Side-chain changes in a minibinder against a 2'-5' RNA ligase family protein

The starting design is a 64-residue minibinder that rests against a 2'-5' RNA ligase family protein from Nocardioidaceae. All structures described here, and every gain, loss or tie in binding, are estimates from computation rather than measurements.

Target sequence: MLAVPVAALEPYVRARWEHYDPAWTSRDPAFTHAHITLLAPFLAAPSAADLDRVAEIARTTPAFDFRLAEVAAFPDGIVHAVPEPSGPFAELTARLWRAFPQCPPYEGEFADTVPHLTLDRLGPEVSVASVEADLARVLPVTVRADRIELHWYEEMNCRFLLGWSCGR

Starting design: MSRREYKRLGGRRYRRMTIEELLEEARRRGRNPTEEELRGFLFLMPDDFVFPAPEDGVYFVRLR

The predicted pose of the binder on its target:
């Protein structure tokens, strides 16, 4: 999976992963659970040329600031933080998909092109309001999007693989 | 009921599994989550290991 890491929300997001299943919290100090997904899944076995293509996309993308303040829910029950502006994330996803057409963002379904940071799922004890309350001392926050990272998700082995700095 | 058993995405194969099958697999591994806990976890996971099928309580799970 290719993503922008969001360290400012790591304590919250990691705690929610640990609450649901601690086997999926990472032991890798370079891994950040809180993220905005750019392309998932990514190639199973990317070649050096594939990785150079990701590096070129990152290098030609200016780093930018964004704000997390709003908490919302998608119709499927995903509770998320809304990045403002979202356009640069959507453009990154479009560039990555164009470079890797075998990795459609949503199986080629136009289900969700809305950039977001997943926080939790709606449930008996989880609502937009409860997540807002839990984040009242963290949000709003200004974050810099200046890296693309390749993450691996596996039971007992979630880890950072590679990272690339965005351009200026 | 006749359904697709597998899906391919990004050069990977994903097996179609029900929430009941996933609960049973968790128990085989020595875990005992509630259905609510497992559903919450499955929604938090990035669309790399697992993603939901259109049918409620059905998921595509990455093969090893």
């Amino acid at each position: 999976m290719l993503a922008v890491p969001v360290a400012a929300l790591e304590p919250y997001v990691r705690a929610r992963w640990e609450h649901y299943d601690p086997a999926w919290t990472s032991r890798d100090p370079a891994f950040t659970h809180a993220h905005i997904t750019l392309l998932a899944p990514f190639l199973a076995a990317p070649s050096a040329a594939d990785l150079d293509r990701v590096a070129e996309i990152a290098r030609t993308t200016p780093a930018f600031d964004f704000r997390l303040a709003e908490v919302a829910a998608f119709p499927d029950g995903i509770v998320h933080a809304v990045p403002e502006p979202s356009g640069p994330f959507a453009e990154l996803t479009a560039r990555l998909w164009r470079a890797f057409p075998q990795c459609p963002p949503y199986e080629g379904e136009f289900a969700d092109t809305v950039p977001h940071l997943t926080l939790d799922r709606l449930g008996p004890e989880v609502s937009v309001a409860s997540v807002e309350a839990d984040l009242a001392r963290v949000l709003p926050v200004t974050v810099r999007a200046d890296r693309i990272e390749l993450h691996w998700y596996e039971e007992m082995n979630c880890r950072f693989l590679l990272g690339w700095s965005c351009g200026r | 009921m006749s359904r697709r058993e597998y899906k391919r995405l990004g050069g990977r194969r994903y097996r179609r599994m029900t929430i009941e099958e996933l609960l049973e697999e968790a128990r085989r591994r020595g875990r005992n989550p509630t259905e609510e806990e497992l559903r919450g976890f499955l929604f938090l996971m990035p669309d790399d290991f697992v993603f939901p099928a259109p049918e409620d309580g059905v998921y595509f799970v990455r093969l090893r």

The binder's second helix and the loop after it set F41, L44, M45, P46 and F49 against an aromatic surface formed by target W17, Y20, W24 and Y153, while binder F43 reaches target D76, I78 and R121. The first two strands and their connecting turn bring binder L9, G10 and R12 to the region around target P41 and A44. Salt bridges join binder K7, R29 and R31 to target E107, E155 and D21, respectively. Each trial is compared with the parent, meaning the best design so far, and its changes are carried forward only if it improves on that parent.

1. The F49D variant is predicted to perform worse against the target than the parent. In the loop after the second helix, F49 lies against target W24, and with aspartate there the binder cannot be placed reliably. A short, charged side chain is probably a poor substitute for a ring beside tryptophan.

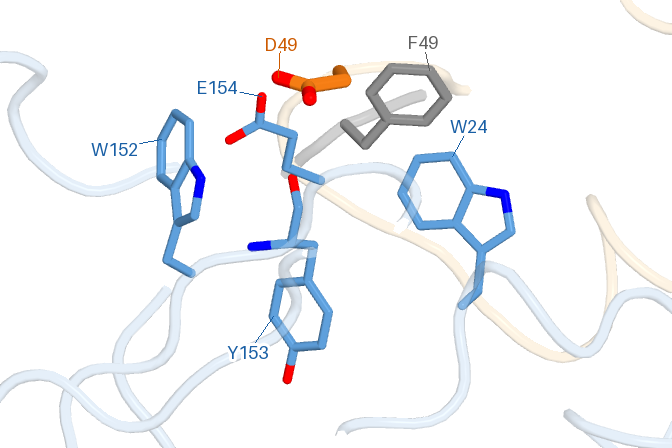
F49D laid onto the parent's pose near target W24 and Y153, with the old side chain gray, the new one orange and target residues blue. In every panel, a dashed line is a polar contact in that particular model; the discussion ignores those that don't recur across predictions.

2. For R31V/F51E, the model expects binding to fall. Valine cannot keep the salt bridge from loop residue R31 to target D21, and glutamate adds a charge in the third strand, where F51 has no consistent target contact. The variant's position is uncertain, and either change could be responsible.

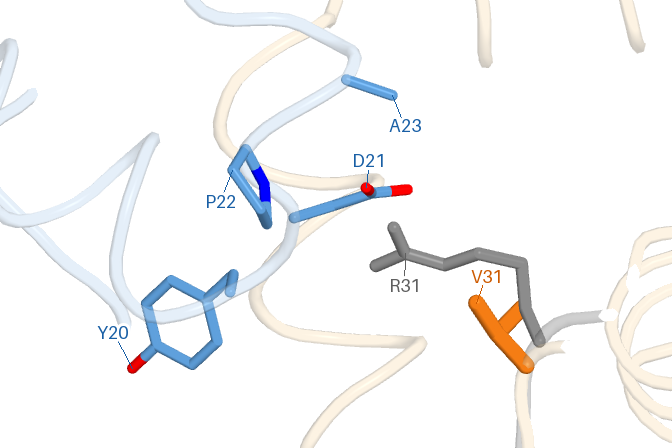
R31V overlaid on the parent's pose, beside target Y20, D21, P22 and A23.

3. The computed result for L9R/Y14E is weaker binding. L9, in the first strand, rests on target P41 and P104, while Y14, in the second, only grazes target P41. Charged replacements may suit these nonpolar proline rings poorly, but no dependable arrangement emerges and the two effects cannot be separated.

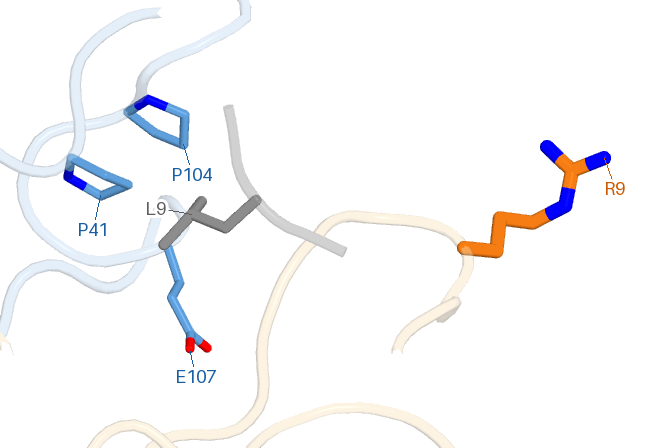
L9R superimposed on the parent's pose, with target P41, P104 and E107.

4. The next change is D48Q, and it yields a looser predicted binder than the parent. Loop residue D48 sits against target Y153, whereas the glutamine variant has no well-defined fit. The site may need aspartate's short reach, its charge, or both.

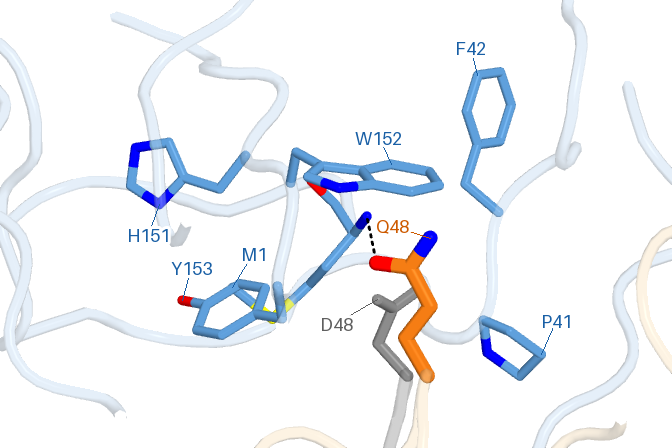
D48Q among target M1, P41, F42 and Y153.

5. Against the target, R12K/F41Y is modelled as doing worse than the parent. R12, in the second strand, touches target A44 and W152, and F41, in the second helix, meets target Y20, D21 and W24. Both changes look conservative, yet the binding mode becomes unclear. The cost could lie in losing arginine's flat guanidinium group or in accommodating tyrosine's hydroxyl.

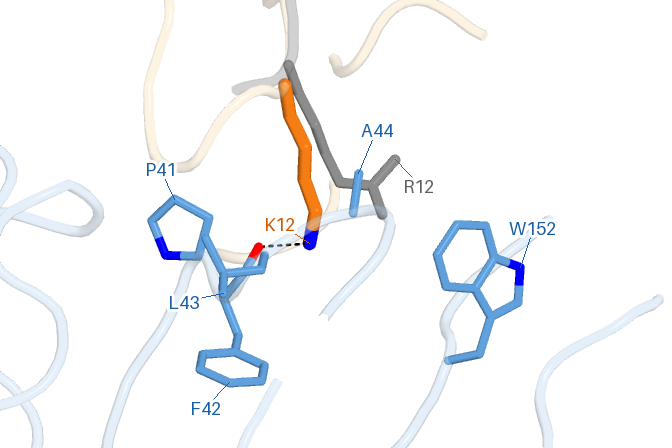
R12K near target P41, A44 and W152.

6. With E37L, binding is expected to drop. E37, in the second helix, only brushes target Y20, and the leucine variant cannot be positioned with confidence. So marginal a contact does not explain the loss.

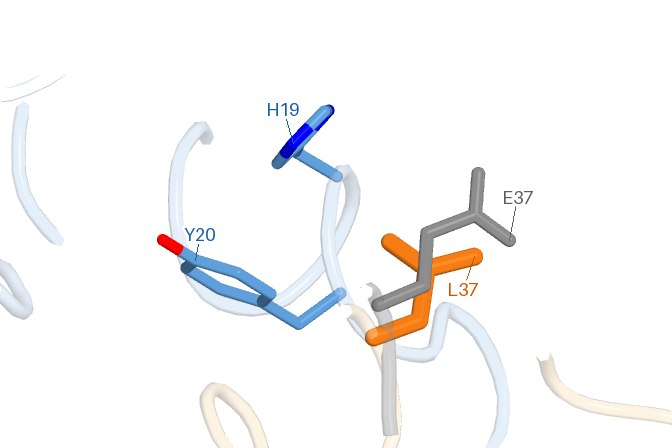
E37L beside target H19 and Y20.

7. Computed binding for D47I is essentially unaltered. Loop residue D47 scarcely reaches target A40, P41 and Y106, whereas isoleucine settles against A40 and Y106. Binder D48 gains a hydrogen bond to the backbone of target M1 and contact with target P41, but binder L9 leaves target P104. Gains and losses may cancel, and the starting design remains the parent.

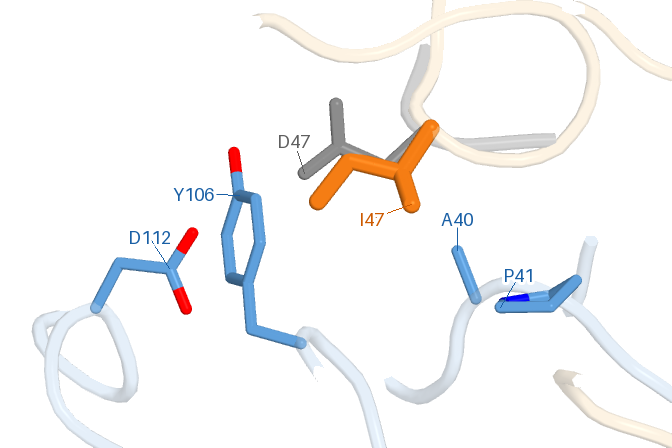
D47I with target A40, P41, Y106 and D112.

8. This trial evaluates D47P, and the result is a tighter predicted binder than the parent. Proline fits against target A40 and P41, which aspartate only skimmed. Neighbouring D48 now touches target P41 and hydrogen-bonds to the backbone of target M1 and F42, although binder R12 loses target W152 and binder P46 loses target M1 and W17. Since isoleucine also adds nonpolar contact without benefit, proline's advantage may lie in restraining the loop so that D48 is well placed. D47P is carried forward.

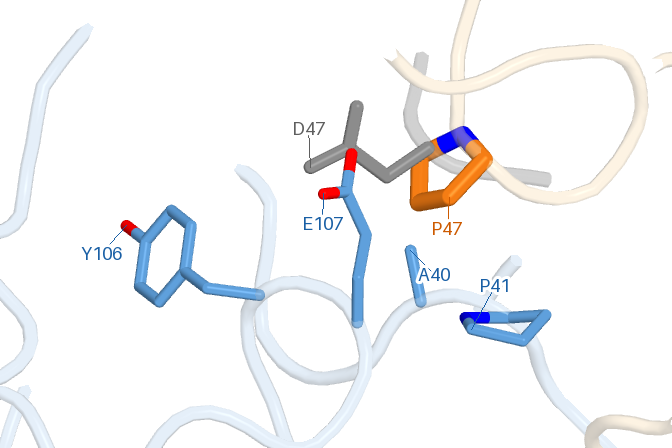
D47P with target A40, P41, Y106 and E107.

9. The D48I variant performs far worse than the new parent in the prediction. Isoleucine's side chain cannot accept the hydrogen bonds that D48 takes from the backbone of target M1 and F42, and no reliable complex results. Together with D48Q, this suggests a polar site with strict geometry.

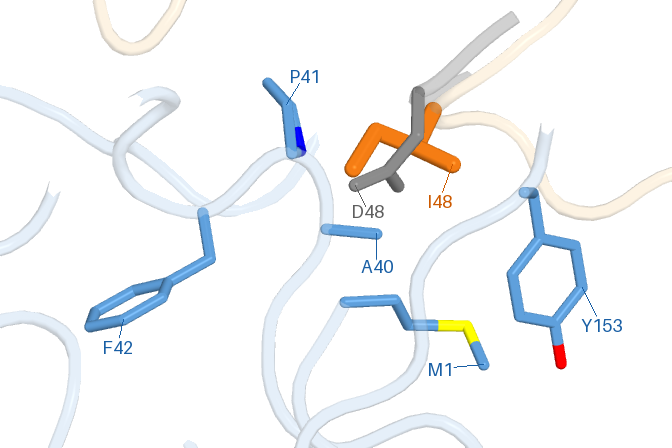
D48I among target M1, P41, F42 and Y153.

10. For G11A/R29H, the model anticipates a decline in binding. G11, in the turn between the first two strands, makes only glancing contact with target A44, while R29, in the first helix, pairs with target E155. The variant's placement is unresolved. Histidine, shorter and mostly neutral, probably forfeits the salt bridge, though alanine might also strain the turn.

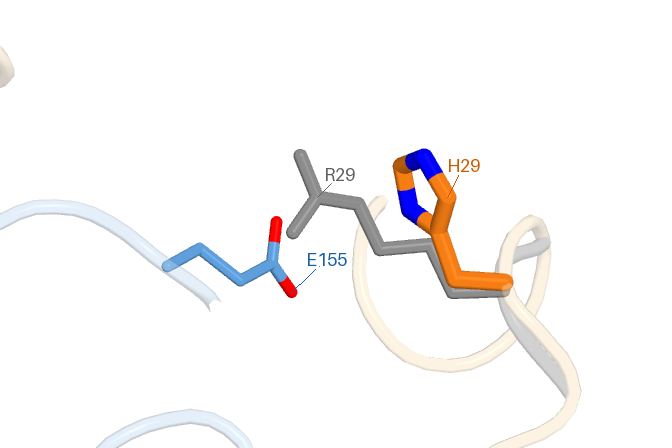
R29H laid onto the parent's pose, next to target E155.

11. For G40V, the calculation gives about the same binding as before. Valine extends from the second helix onto target Y20 and R121, which glycine hardly meets, and binder R29 adds contact with target E155. Target R121 loses both its salt bridge with binder E36 and its closeness to the like-charged binder R39. These effects may balance, and the change is not kept.

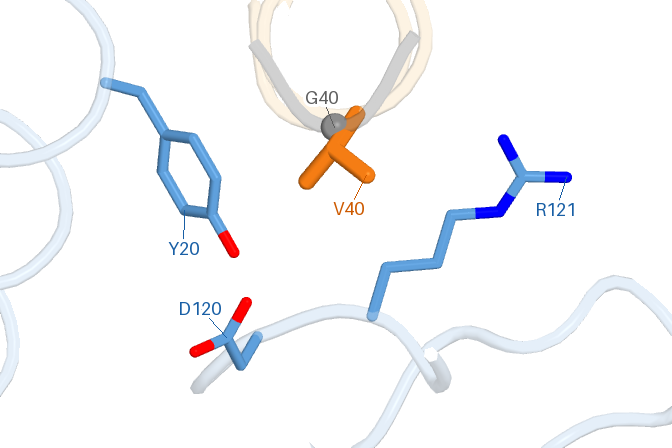
G40V beside target Y20, D120 and R121.

12. With F51G under evaluation, the binder is predicted to hold the target more loosely than the parent does. In this parent, F51 leans from the third strand onto target E107. Glycine makes no lasting contact, although binder R62 gains one with target W152. Removing the side chain probably costs packing and may also make the strand less stable.

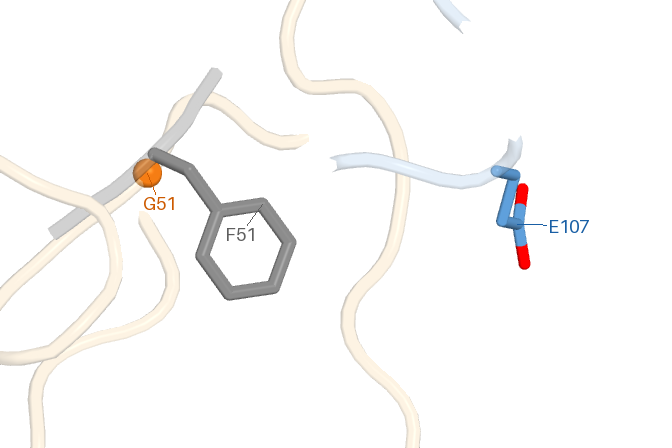
F51G near target E107.

13. Against the target, G10A/D48A is predicted to fare far worse than the parent. Turn residue G10 shares a backbone hydrogen bond with target A44, and loop residue D48 bonds to the backbone of target M1 and F42. The variant finds no convincing placement. Losing the carboxylate fits the earlier results at position 48, but the altered turn may contribute too.

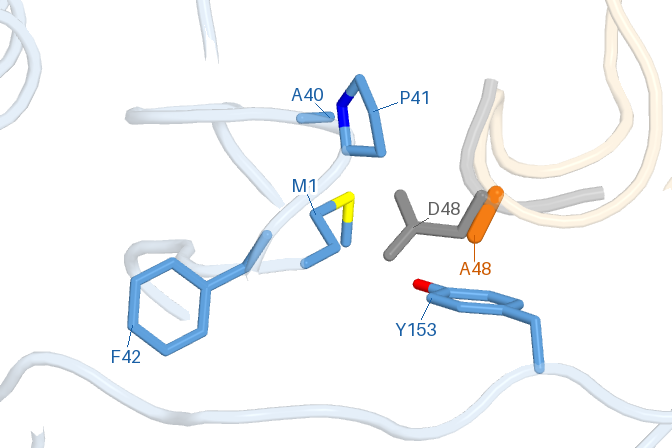
D48A overlaid on the parent's pose, among target M1, P41, F42 and Y153.

14. For F41L, the model expects binding to rise. From the second helix, leucine keeps the contacts with target D21 and W24 and gives up target Y20. Binder P46 regains target M1, while binder F51 parts from target E107. A smaller nonpolar side chain may fit more easily among the target's rings. F41L joins D47P in the parent.

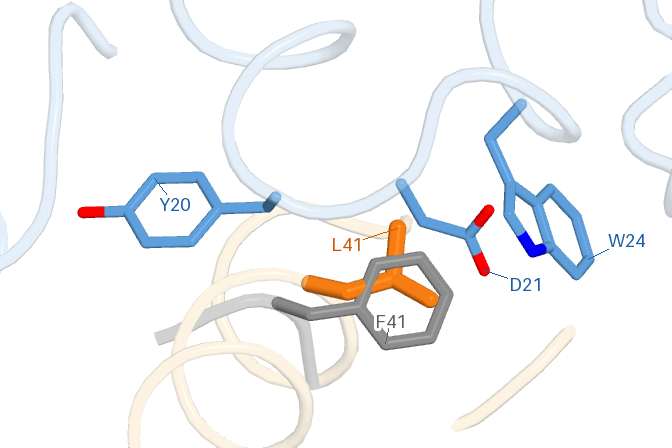
F41L with target Y20, D21 and W24.

15. The computed outcome for G10A alone is much weaker binding. The turn loses its backbone hydrogen bond to target A44, and alanine only grazes target L43, A44 and Q102. The binder shifts, drawing its L9 off target P41 and P104, and new contacts with target W17, A23 and E155 do not compensate. In this parent, the turn seems to need glycine's small size or backbone freedom.

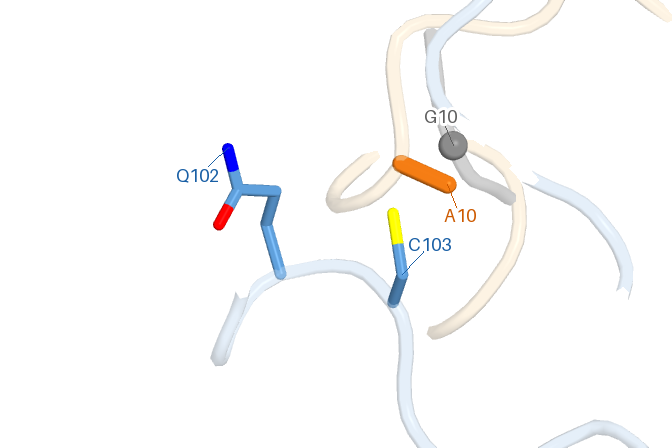
G10A near target Q102 and C103.

16. The change examined next is R12Y, which gives a tighter modelled binder than the parent. In the second strand, arginine touches target A44 and hydrogen-bonds to the backbone of target F42. Tyrosine gives up that bond but lies against target P41, A44 and W152, a largely nonpolar patch that plausibly suits a ring. Binder R39 also ceases to crowd target R121. R12Y is retained.

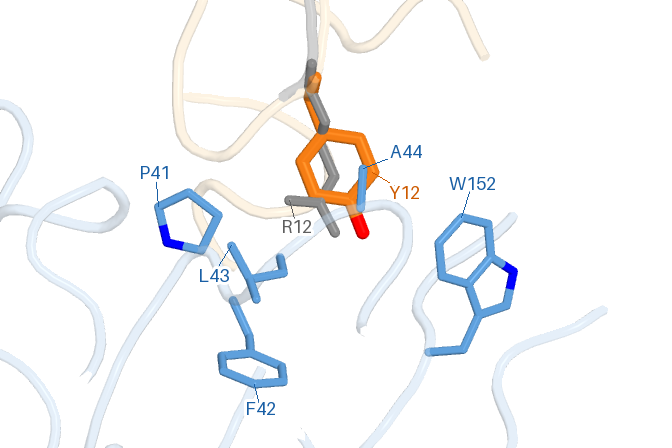
R12Y among target P41, F42, A44 and W152.

17. The F43A/F51L variant is predicted to outperform the parent. In the second helix, F43 contacts target D76, G77, I78 and R121, of which alanine keeps only R121. In the third strand, leucine preserves the contact that F51 now makes with target Y106. Binder P46 and P47 lose target M1 and P41, respectively, and binder R39 again approaches target R121. These contacts do not explain the gain. Less bulk may ease the fit, but neither change can be credited alone, and both are carried forward.

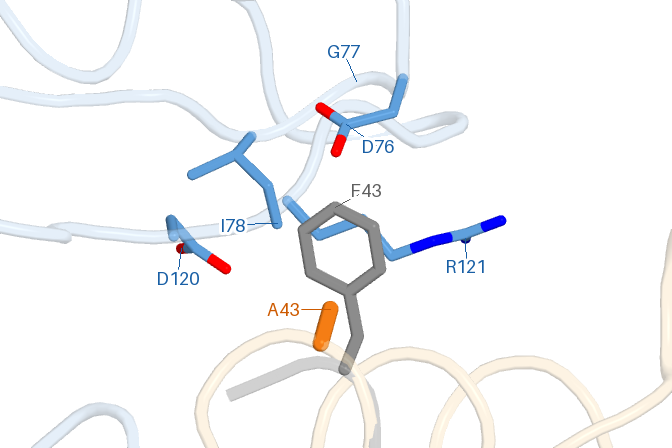
F43A beside target D76, G77, I78 and R121.

18. For G10A/G40A, binding is expected to hold about steady. Here alanine in the turn keeps the backbone hydrogen bond to target A44, adds another to target Q102 and touches target P41. In the second helix, binder A40 meets target Y20 and R121, while binder L44 loses target R16, among other adjustments. The contrast with G10A alone could reflect G40A or the intervening R12Y and F43A/F51L. The parent is unchanged.

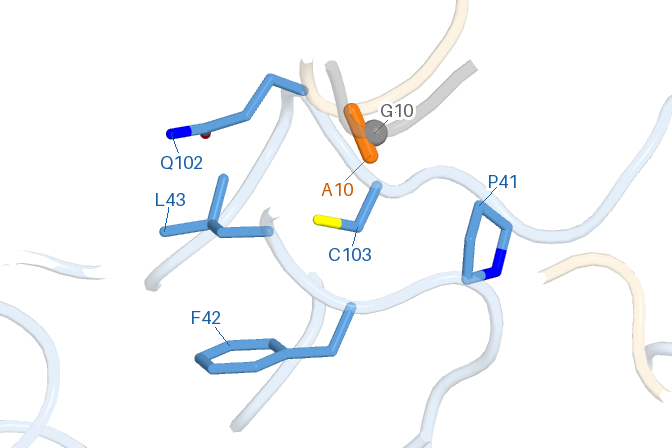
G10A with target P41, L43, Q102 and C103.

19. Computation for R39Y leaves binding much as it was. Tyrosine keeps this second-helix position in contact with target R121 while removing the pairing of positive charges, and binder P46 regains target M1. The repulsion apparently costs little, perhaps because water screens it, and the change is not adopted.

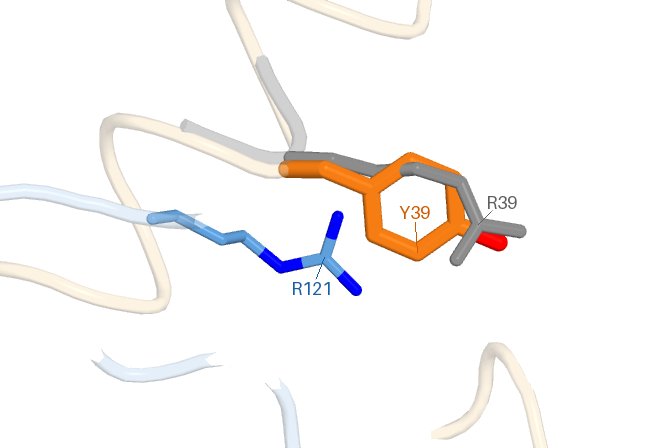
R39Y next to target R121.

The best design overall is that of trial 17, which carries R12Y/F41L/F43A/D47P/F51L. Its predicted binding is far better than that of the starting design, and its interface is modelled with confidence.

Final design: MSRREYKRLGGYRYRRMTIEELLEEARRRGRNPTEEELRGLLALMPPDFVLPAPEDGVYFVRLR

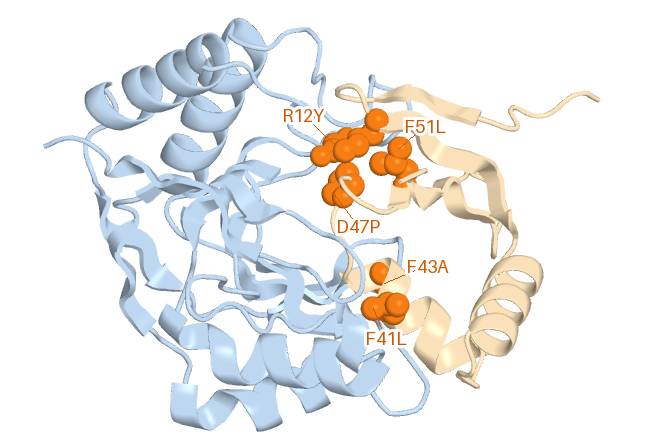
The whole final complex, with the target pale blue, the binder pale orange and side chains that differ from the start as orange spheres.

The predictions favor a binder whose loop after the second helix presents proline at 47 to target A40 and aspartate at 48 to the backbone of target M1. Every replacement of that aspartate fares worse, even glutamine. Over the target's aromatic surface they favor nonpolar side chains, with phenylalanine preferred to aspartate at binder position 49 and leucine to phenylalanine at 41. Binder L44, M45 and P46 cover the same surface but are untested. In the strands, the favored residues are tyrosine at 12, against target P41, A44 and W152, and probably leucine at 9. Glycine is the safer choice at 10, since alanine is tolerated in only one of the settings tried. Alanine at 43 and leucine at 51 are favored as a pair.

The predictions argue against stripping binder position 51 to glycine or replacing binder E37 with leucine. They also support keeping the salt bridges from binder R29 and R31 to target E155 and D21, although that evidence comes from paired changes. Added contact at binder position 40 and relief of the charge repulsion at 39 bring no predicted gain, so the fit of particular side chains appears to matter more to this target than the sheer extent of contact.